# Reshaping a nanobody against a MarR-type protein

A tryptophan on the side of a helix, with several arginines nearby, marks this site on an HTH marR-type domain-containing protein from Actinomycetota. All structures and changes in binding here came from computation, not experiment.

Target sequence: MELTVLFDQLVRFETELWNAVDARLRRDFQLPLARFEPMKAIDEVPSCRVQDIAARLSITIGGTSKLVDRIESAGHCRRVANPRDRRSSLIELTPRGRRLLVEAGRAFDEELATRIGSAVTPRQLAQFTSVLERLRAHSAAVDGPGPLTAAAAGRSDIA

Starting nanobody: EVQLVESGGGLVQPGGSLRLSCAASGFTDSYYSMAWFRQAPGKEREGVSGIITGVGATYYADSVKGRFTISSDNAKNTVYLQMNSLRPEDTAVYYCARSEKLFGGRRDDVYYDYWGKGTLVTVSS

This is the structural model for those sequences.
């Protein structure tokens, strides 16, 4: 298989998958996938700040702040004072936001099971996942060290 | 130096057609994500259709699927939105938008870095 064909297939599948999940969440929960992803990050990242979400989603801090405002306006999260830095806020899900995340998360998982899980065997999926992990690790090595490499470099500083 | 310029808006009767154009300048990438958004008075801006140029992957909002077609002409650095079977609820200012990141299916404005000034489409008797 030519690498150009692989590139086209990856881009097309990602597009189709994103659209399917986004349409499902909008239809069933009036929740864009773009809003679901920040809510998930807020739930998973301890002491979550806007910059933590922005890094995770690979979008600008300004765009992320706009998404957080939309989530807060819908009653699904709130900004609270950051005791360690008064110039920034921590972000927390409200009880309504947490319940929505759980319900939408189930639909998200169902859509992935339909679009991916039902199309391949468990062995094929495991092999595909392994290959993707190798490709992503290689891509990171080609691009050079990022913020996560600072943590790895720090292991020599334990003296 | 980076510009997106929309054209092709106007007044049309219900059931009619228009073709919008988005001419891009100041860009060098072969692959990029382009999208059309629209905003009706008093409403939120909403994603209408998008394309990943070079690859040709497209998406459409449910409200326009089957009626609108997005396409690109890379030689002219132009993206088009063919709008058929227009309805009064399609009345809006239409914006083209571009991201330098390759991603598909993004209907949300936060993913787009560059925006045109918009072109008005009015569908009325």
């Amino acid at each position: 298989m030519e690498l150009t064909v692989l590139f086209d297939q990856l881009v097309r599948f990602e597009t189709e998958l994103w659209n399917a999940v986004d349409a499902r969440l909008r239809r069933d929960f009036q929740l864009p996938l773009a809003r679901f992803e920040p809510m998930k990050a807020i739930d998973e990242v301890p002491s979550c700040r806007v910059q933590d979400i922005a890094a995770r989603l690979s979008i600008t801090i300004g765009g992320t702040s706009k998404l957080v405002d939309r989530i807060e306006s819908a009653g699904h999260c709130r900004r609270v004072a950051n005791p360690r830095d008064r110039r920034s806020s921590l972000i927390e899900l409200t009880p309504r936001g947490r319940r929505l995340l759980v319900e939408a998360g189930r639909a998200f998982d169902e859509e992935l099971a339909t679009r991916i899980g039902s199309a391949v065997t468990p062995r094929q999926l495991a092999q595909f996942t392994s290959v993707l992990e190798r490709l992503r690790a290689h891509s990171a090595a080609v691009d050079g060290p990022g913020p996560l490499t600072a943590a790895a470099a720090g292991r020599s500083d334990i003296a | 130096e980076v510009q997106l310029v929309e054209s092709g808006g106007g007044l049309v009767q219900p059931g009619g057609s228009l073709r919008l154009s988005c001419a891009a300048s100041g860009f060098t990438d072969s692959y990029y994500s382009m999208a059309w958004f629209r905003q009706a008075p008093g409403k939120e801006r909403e994603g209408v259709s998008g394309i990943i140029t070079g690859v040709g992957a497209t998406y459409y909002a449910d409200s326009v699927k089957g009626r609108f077609t997005i396409s690109s002409d890379n030689a002219k650095n132009t993206v088009y939105l063919q709008m058929n079977s227009l309805r009064p609820e399609d009345t809006a200012v239409y914006y083209c938008a571009r991201s330098e990141k390759l991603f598909g299916g993004r209907r949300d404005d936060v993913y787009y870095d560059y925006w045109g000034k918009g072109t008005l489409v009015t569908v009325s008797s």

Numbering runs sequentially along each chain, without an antibody scheme. Each round made replacements in the parent, the best design so far.

## Round 1: A57V, G104S and V110G

Together, A57V, G104S and V110G ranked far worse than the start. V57 kept alanine's partners and position 104 stayed marginal, but glycine only grazed target G63 and L67, where V110 had nestled. Losing that hydrophobic packing was a plausible cause, though it was not tested alone.

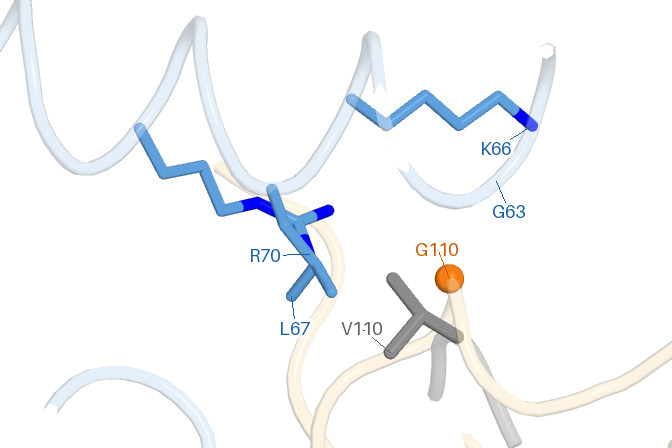
V110G is shown with target G63, K66, L67 and R70, with the old side chain gray, the new orange and target residues blue. Dashes in these pictures mark polar contacts in a single prediction; the text counts only contacts that most of the models share.

## Round 2: D108L

D108L ranked better and became the parent. Aspartate had paired with target R26 and rested against A34. Leucine gave up the salt bridge but covered both P32 and A34, a nonpolar patch that probably suited it. Binder R106 also gained backbone hydrogen bonds to target W18 and N19.

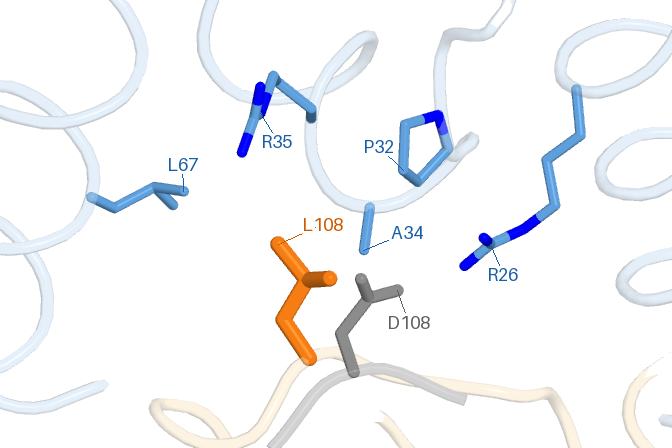
D108L appears beside target R26, P32 and A34.

## Round 3: Y111F

Y111F was predicted to diminish binding sharply. Tyrosine had contacted target A34 and I59 and hydrogen-bonded to the A34 backbone. Phenylalanine kept only I59, and the binder shifted, suggesting that the missing hydroxyl had anchored the CDR3 loop.

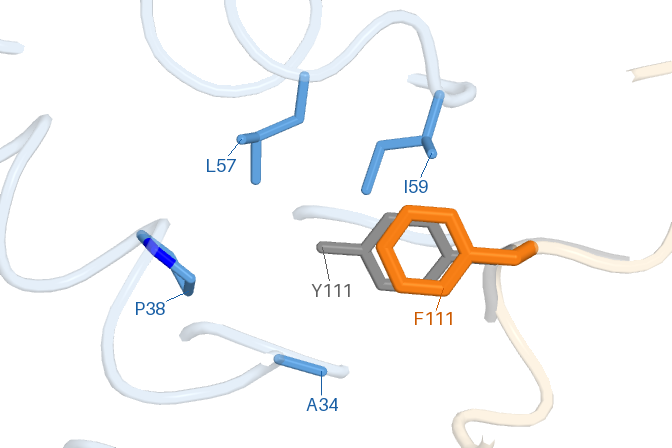
Y111F is drawn with target A34, P38, L57 and I59.

## Round 4: R107W and L108D

The pair R107W and L108D ranked worse. Position 107 exchanged a salt bridge to target E14 and contact with W18 for a hydrogen bond to D22 and contact with R26. The restored aspartate paired with target R35 but left P32. As the binder moved, its CDR2 loop lost contacts with target T15 and N19, perhaps outweighing the gains.

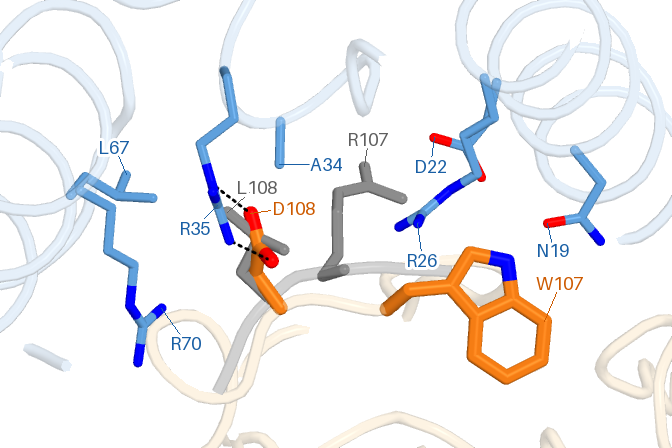
R107W and L108D appear among target D22, R26, A34 and R35.

## Round 5: G105F and R107Y

With G105F and R107Y, the design was far less likely to bind, by the model. Phenylalanine added bulk but merely brushed target W18 and L57. Tyrosine lay against target W18 and D22 without arginine's salt bridge to E14. Either replacement could have been responsible.

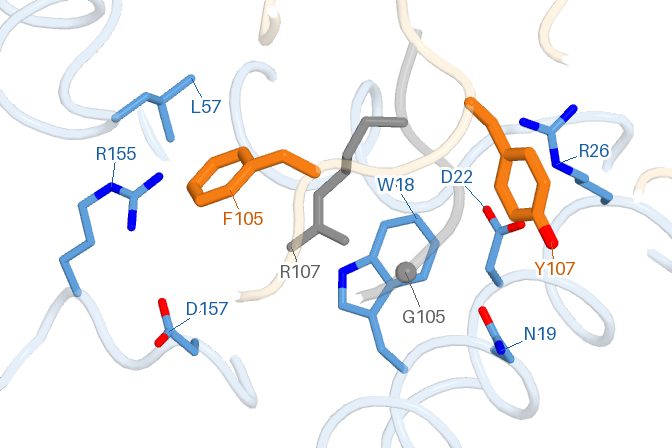
G105F and R107Y are shown near target W18, D22 and L57, with the old binder laid onto the new pose.

## Round 6: G105A

G105A alone ranked far worse. Glycine had skimmed target E14, T15, W18 and N19, whereas alanine brushed only W18. Binder R106 lost its backbone hydrogen bonds to target W18 and N19, so in this parent even a methyl group apparently disturbed the loop.

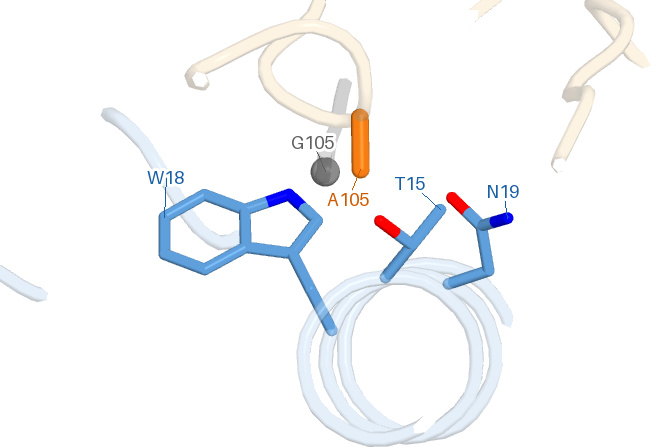
G105A is drawn beside target T15, W18 and N19.

## Round 7: A57V, R107W and L108D

Combining A57V, R107W and L108D was predicted to diminish binding. V57 added contact with target R12, and D108 paired with target R35 and R70. However, W107 found little to rest on, and binder Y59 left target N19. The new charge pairs apparently did not compensate.

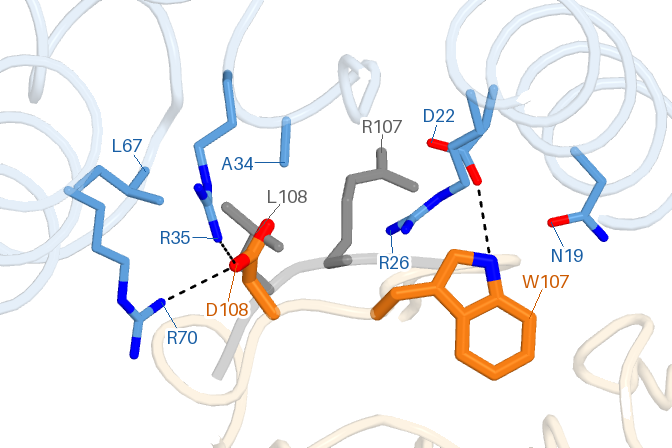
R107W and L108D are shown with target D22, R26, R35 and R70.

## Round 8: R107K and Y111T

R107K with Y111T ranked far worse. The binder could not be placed reliably, so no new contacts explain the result. Threonine was probably too short to replace tyrosine at target A34 and I59, though lysine may also have contributed.

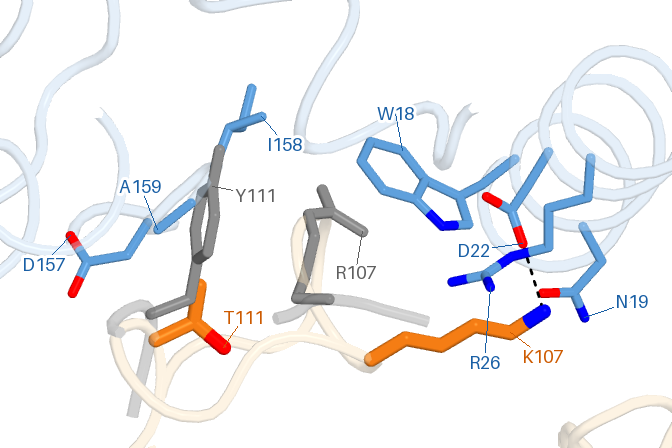
R107K and Y111T appear with target W18, N19, D22 and R26.

## Round 9: V55I

By the model, V55I made binding far less likely. Isoleucine kept valine's contacts with target V11 and R12, including the backbone hydrogen bond to R12, and added D8. These contacts do not explain the drop, although a tight limit on size is possible.

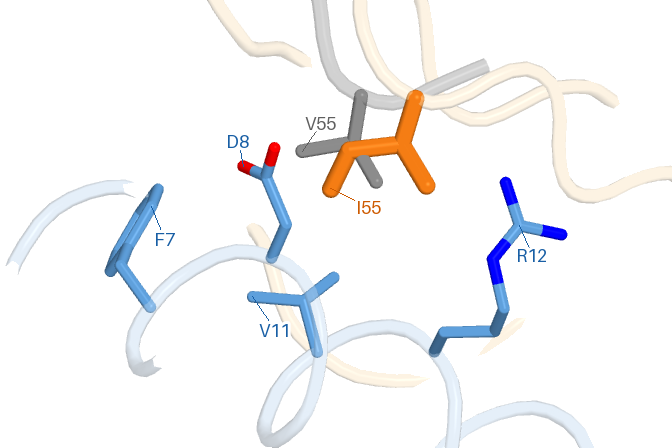
V55I is drawn among target F7, D8, V11 and R12.

## Round 10: Y31F and G105S

A large loss of binding was predicted for Y31F plus G105S. F31 still met target F7, and serine skimmed the same residues as glycine. As in round 6, however, binder R106 lost its backbone bonds to target W18 and N19, hinting that this loop arrangement preferred glycine.

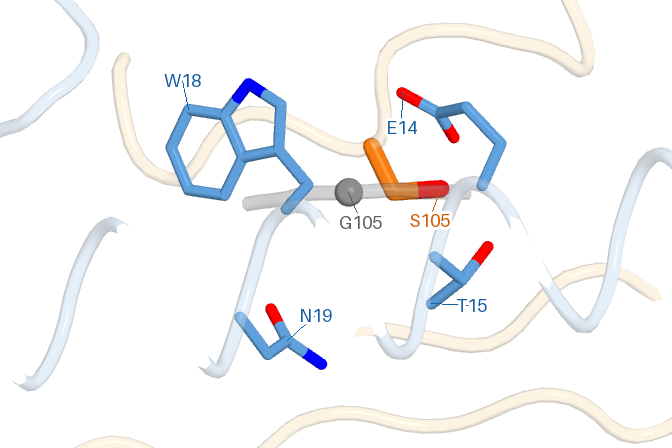
G105S appears beside target E14, T15, W18 and N19.

## Round 11: Y31E and K101E

Y31E and K101E together ranked far worse. In the parent, Y31 had leaned on target F7 and K101 had grazed target S58. The variant's placement was uncertain, but burying a charge against F7 would be expected to cost binding.

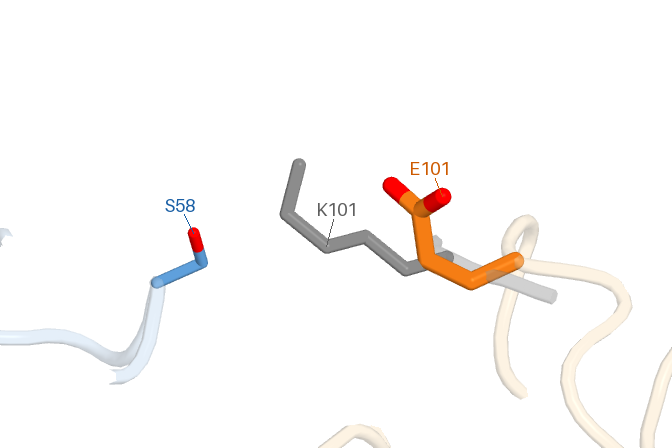
K101E is shown near target S58, with the variant laid onto the earlier design's pose.

## Round 12: M34I and V55L

M34I with V55L was predicted to diminish binding greatly. No dependable pose emerged. Binder M34 had made no lasting target contact, so isoleucine may have affected the fold, while leucine may have disturbed valine's fit at target V11 and R12.

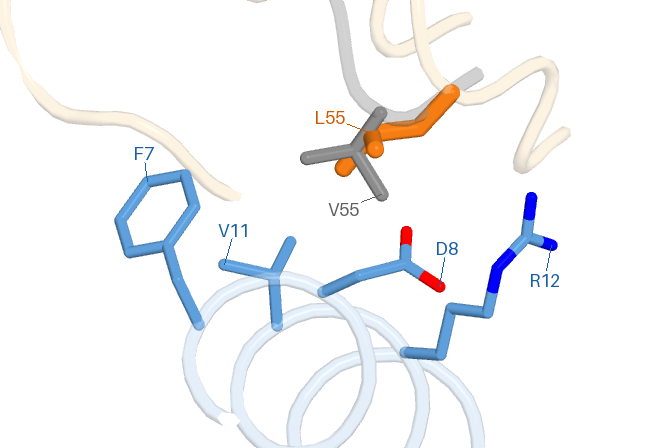
V55L appears with target F7, D8, V11 and R12.

## Round 13: G105A, R107W and L108D

G105A, R107W and L108D together ranked better, and all three were carried forward. In a shifted pose, A105 formed backbone hydrogen bonds to target W18 and N19, which glycine had only skimmed. W107 hydrogen-bonded to target D22 and lay against R26 and P32. D108 left target P32 and A34 to meet L67 and pair with R35 and R70. Binder framework residues E44 and D62 paired with target R70 and R26, respectively.

Split between rounds 4 and 6, these replacements had ranked below the same parent. Their benefit depended on the combination, probably because together they supported a different loop arrangement.

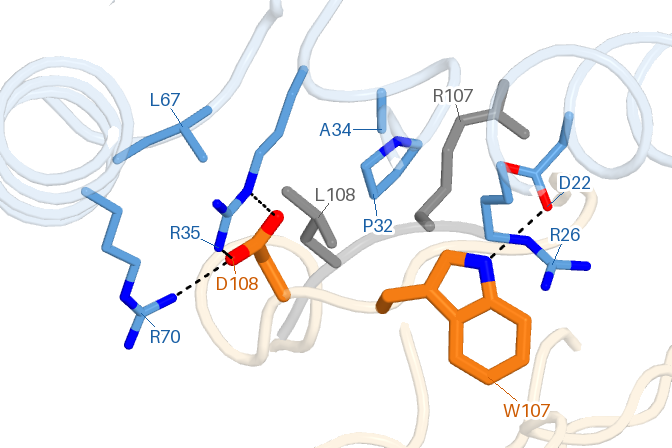
R107W and L108D are drawn with target D22, R26, P32, R35 and R70.

## Round 14: G104N and R106K

Against the new parent, G104N with R106K ranked far worse. Asparagine lost glycine's light contacts with target T15, W18 and N19. Lysine kept target W18 and paired with E37, but the binder shifted and its D62 lost target R26. The new salt bridge may have come at the expense of overall fit.

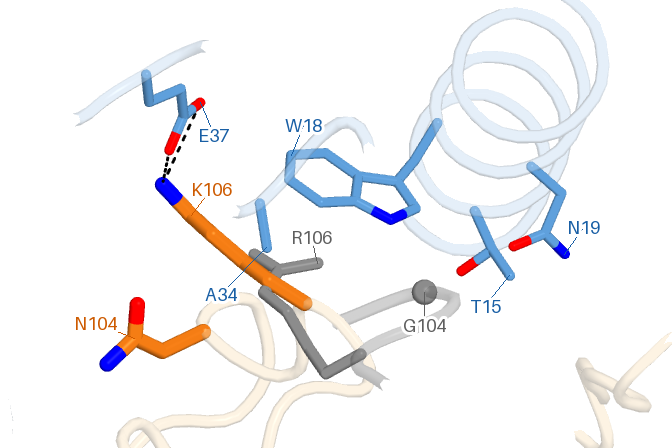
G104N and R106K appear near target T15, W18, N19 and E37.

## Round 15: V55A and D108Y

V55A plus D108Y left the design far less likely to bind, by the model. Alanine kept the backbone bond to target R12 but lost valine's packing there and at V11. Tyrosine hydrogen-bonded to target D22 and R26 in a shifted pose, forfeiting the salt bridges to R35 and R70. Both losses plausibly mattered.

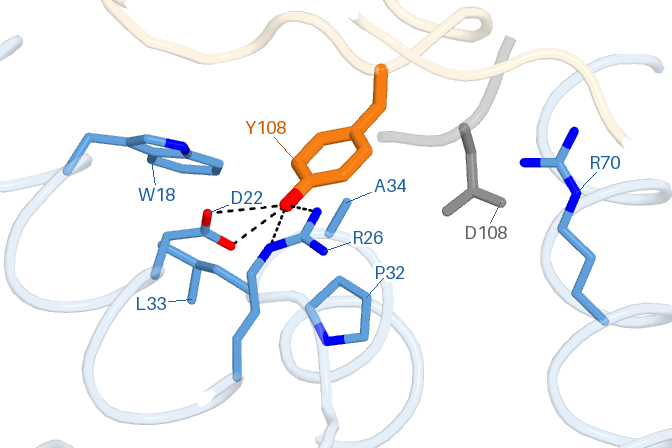
D108Y is shown among target W18, D22, R26, P32 and R70.

## Round 16: A57V and D113E

A57V with D113E was predicted to boost binding, and both were kept. Alanine had only grazed target T15, whereas valine settled against R12 and E16, and binder V55 reached target D8. Position 113 made no steady target contact either way. Fuller CDR2 packing was the likelier explanation, though neither replacement was isolated.

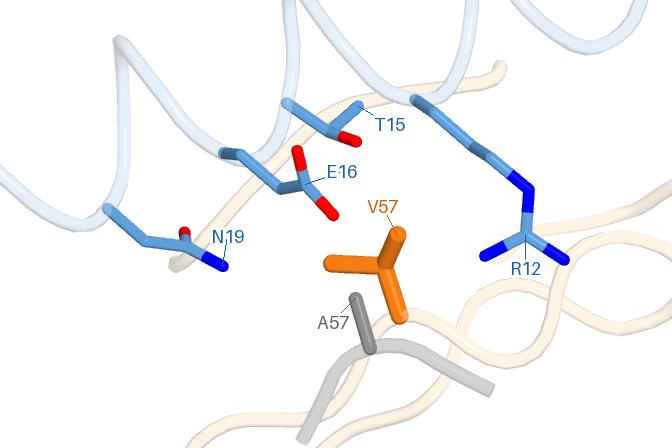
A57V is drawn beside target R12, T15, E16 and N19.

## The resulting design

Round 16 gave the best design overall. It carried A57V, G105A, R107W and D113E, ranked far better than the start, and had a confidently predicted interface.

Final sequence: EVQLVESGGGLVQPGGSLRLSCAASGFTDSYYSMAWFRQAPGKEREGVSGIITGVGVTYYADSVKGRFTISSDNAKNTVYLQMNSLRPEDTAVYYCARSEKLFGARWDDVYYEYWGKGTLVTVSS

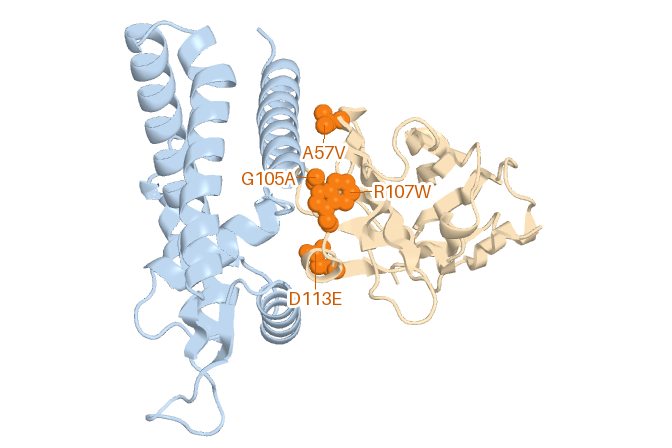
The whole final complex shows the target in pale blue, the binder in pale orange and side chains that differ from the start as orange spheres.

## What this target wants

Along the target helix from F7 to N19, the predictions favored close, largely nonpolar packing from binder Y31, I52, V55, V57, Y59 and L102. At target W18 and N19 they favored backbone hydrogen bonds, with a small residue at binder position 105 and R106 alongside. Alanine there helped only together with W107 and D108.

Facing the target's arginines, they favored acidic binder residues E44, D62, D108 and D109, with W107 spanning target D22, R26 and P32. Binder V110 and Y111 covered the patch around target L67, with the tyrosine hydrogen-bonded to the target's A34 backbone.

The predictions argued against removing that hydroxyl or enlarging binder V55. Less directly, combined replacements cautioned against shrinking binder V55 or V110, adding bulk at 104 or 105, and making 31 and 101 acidic.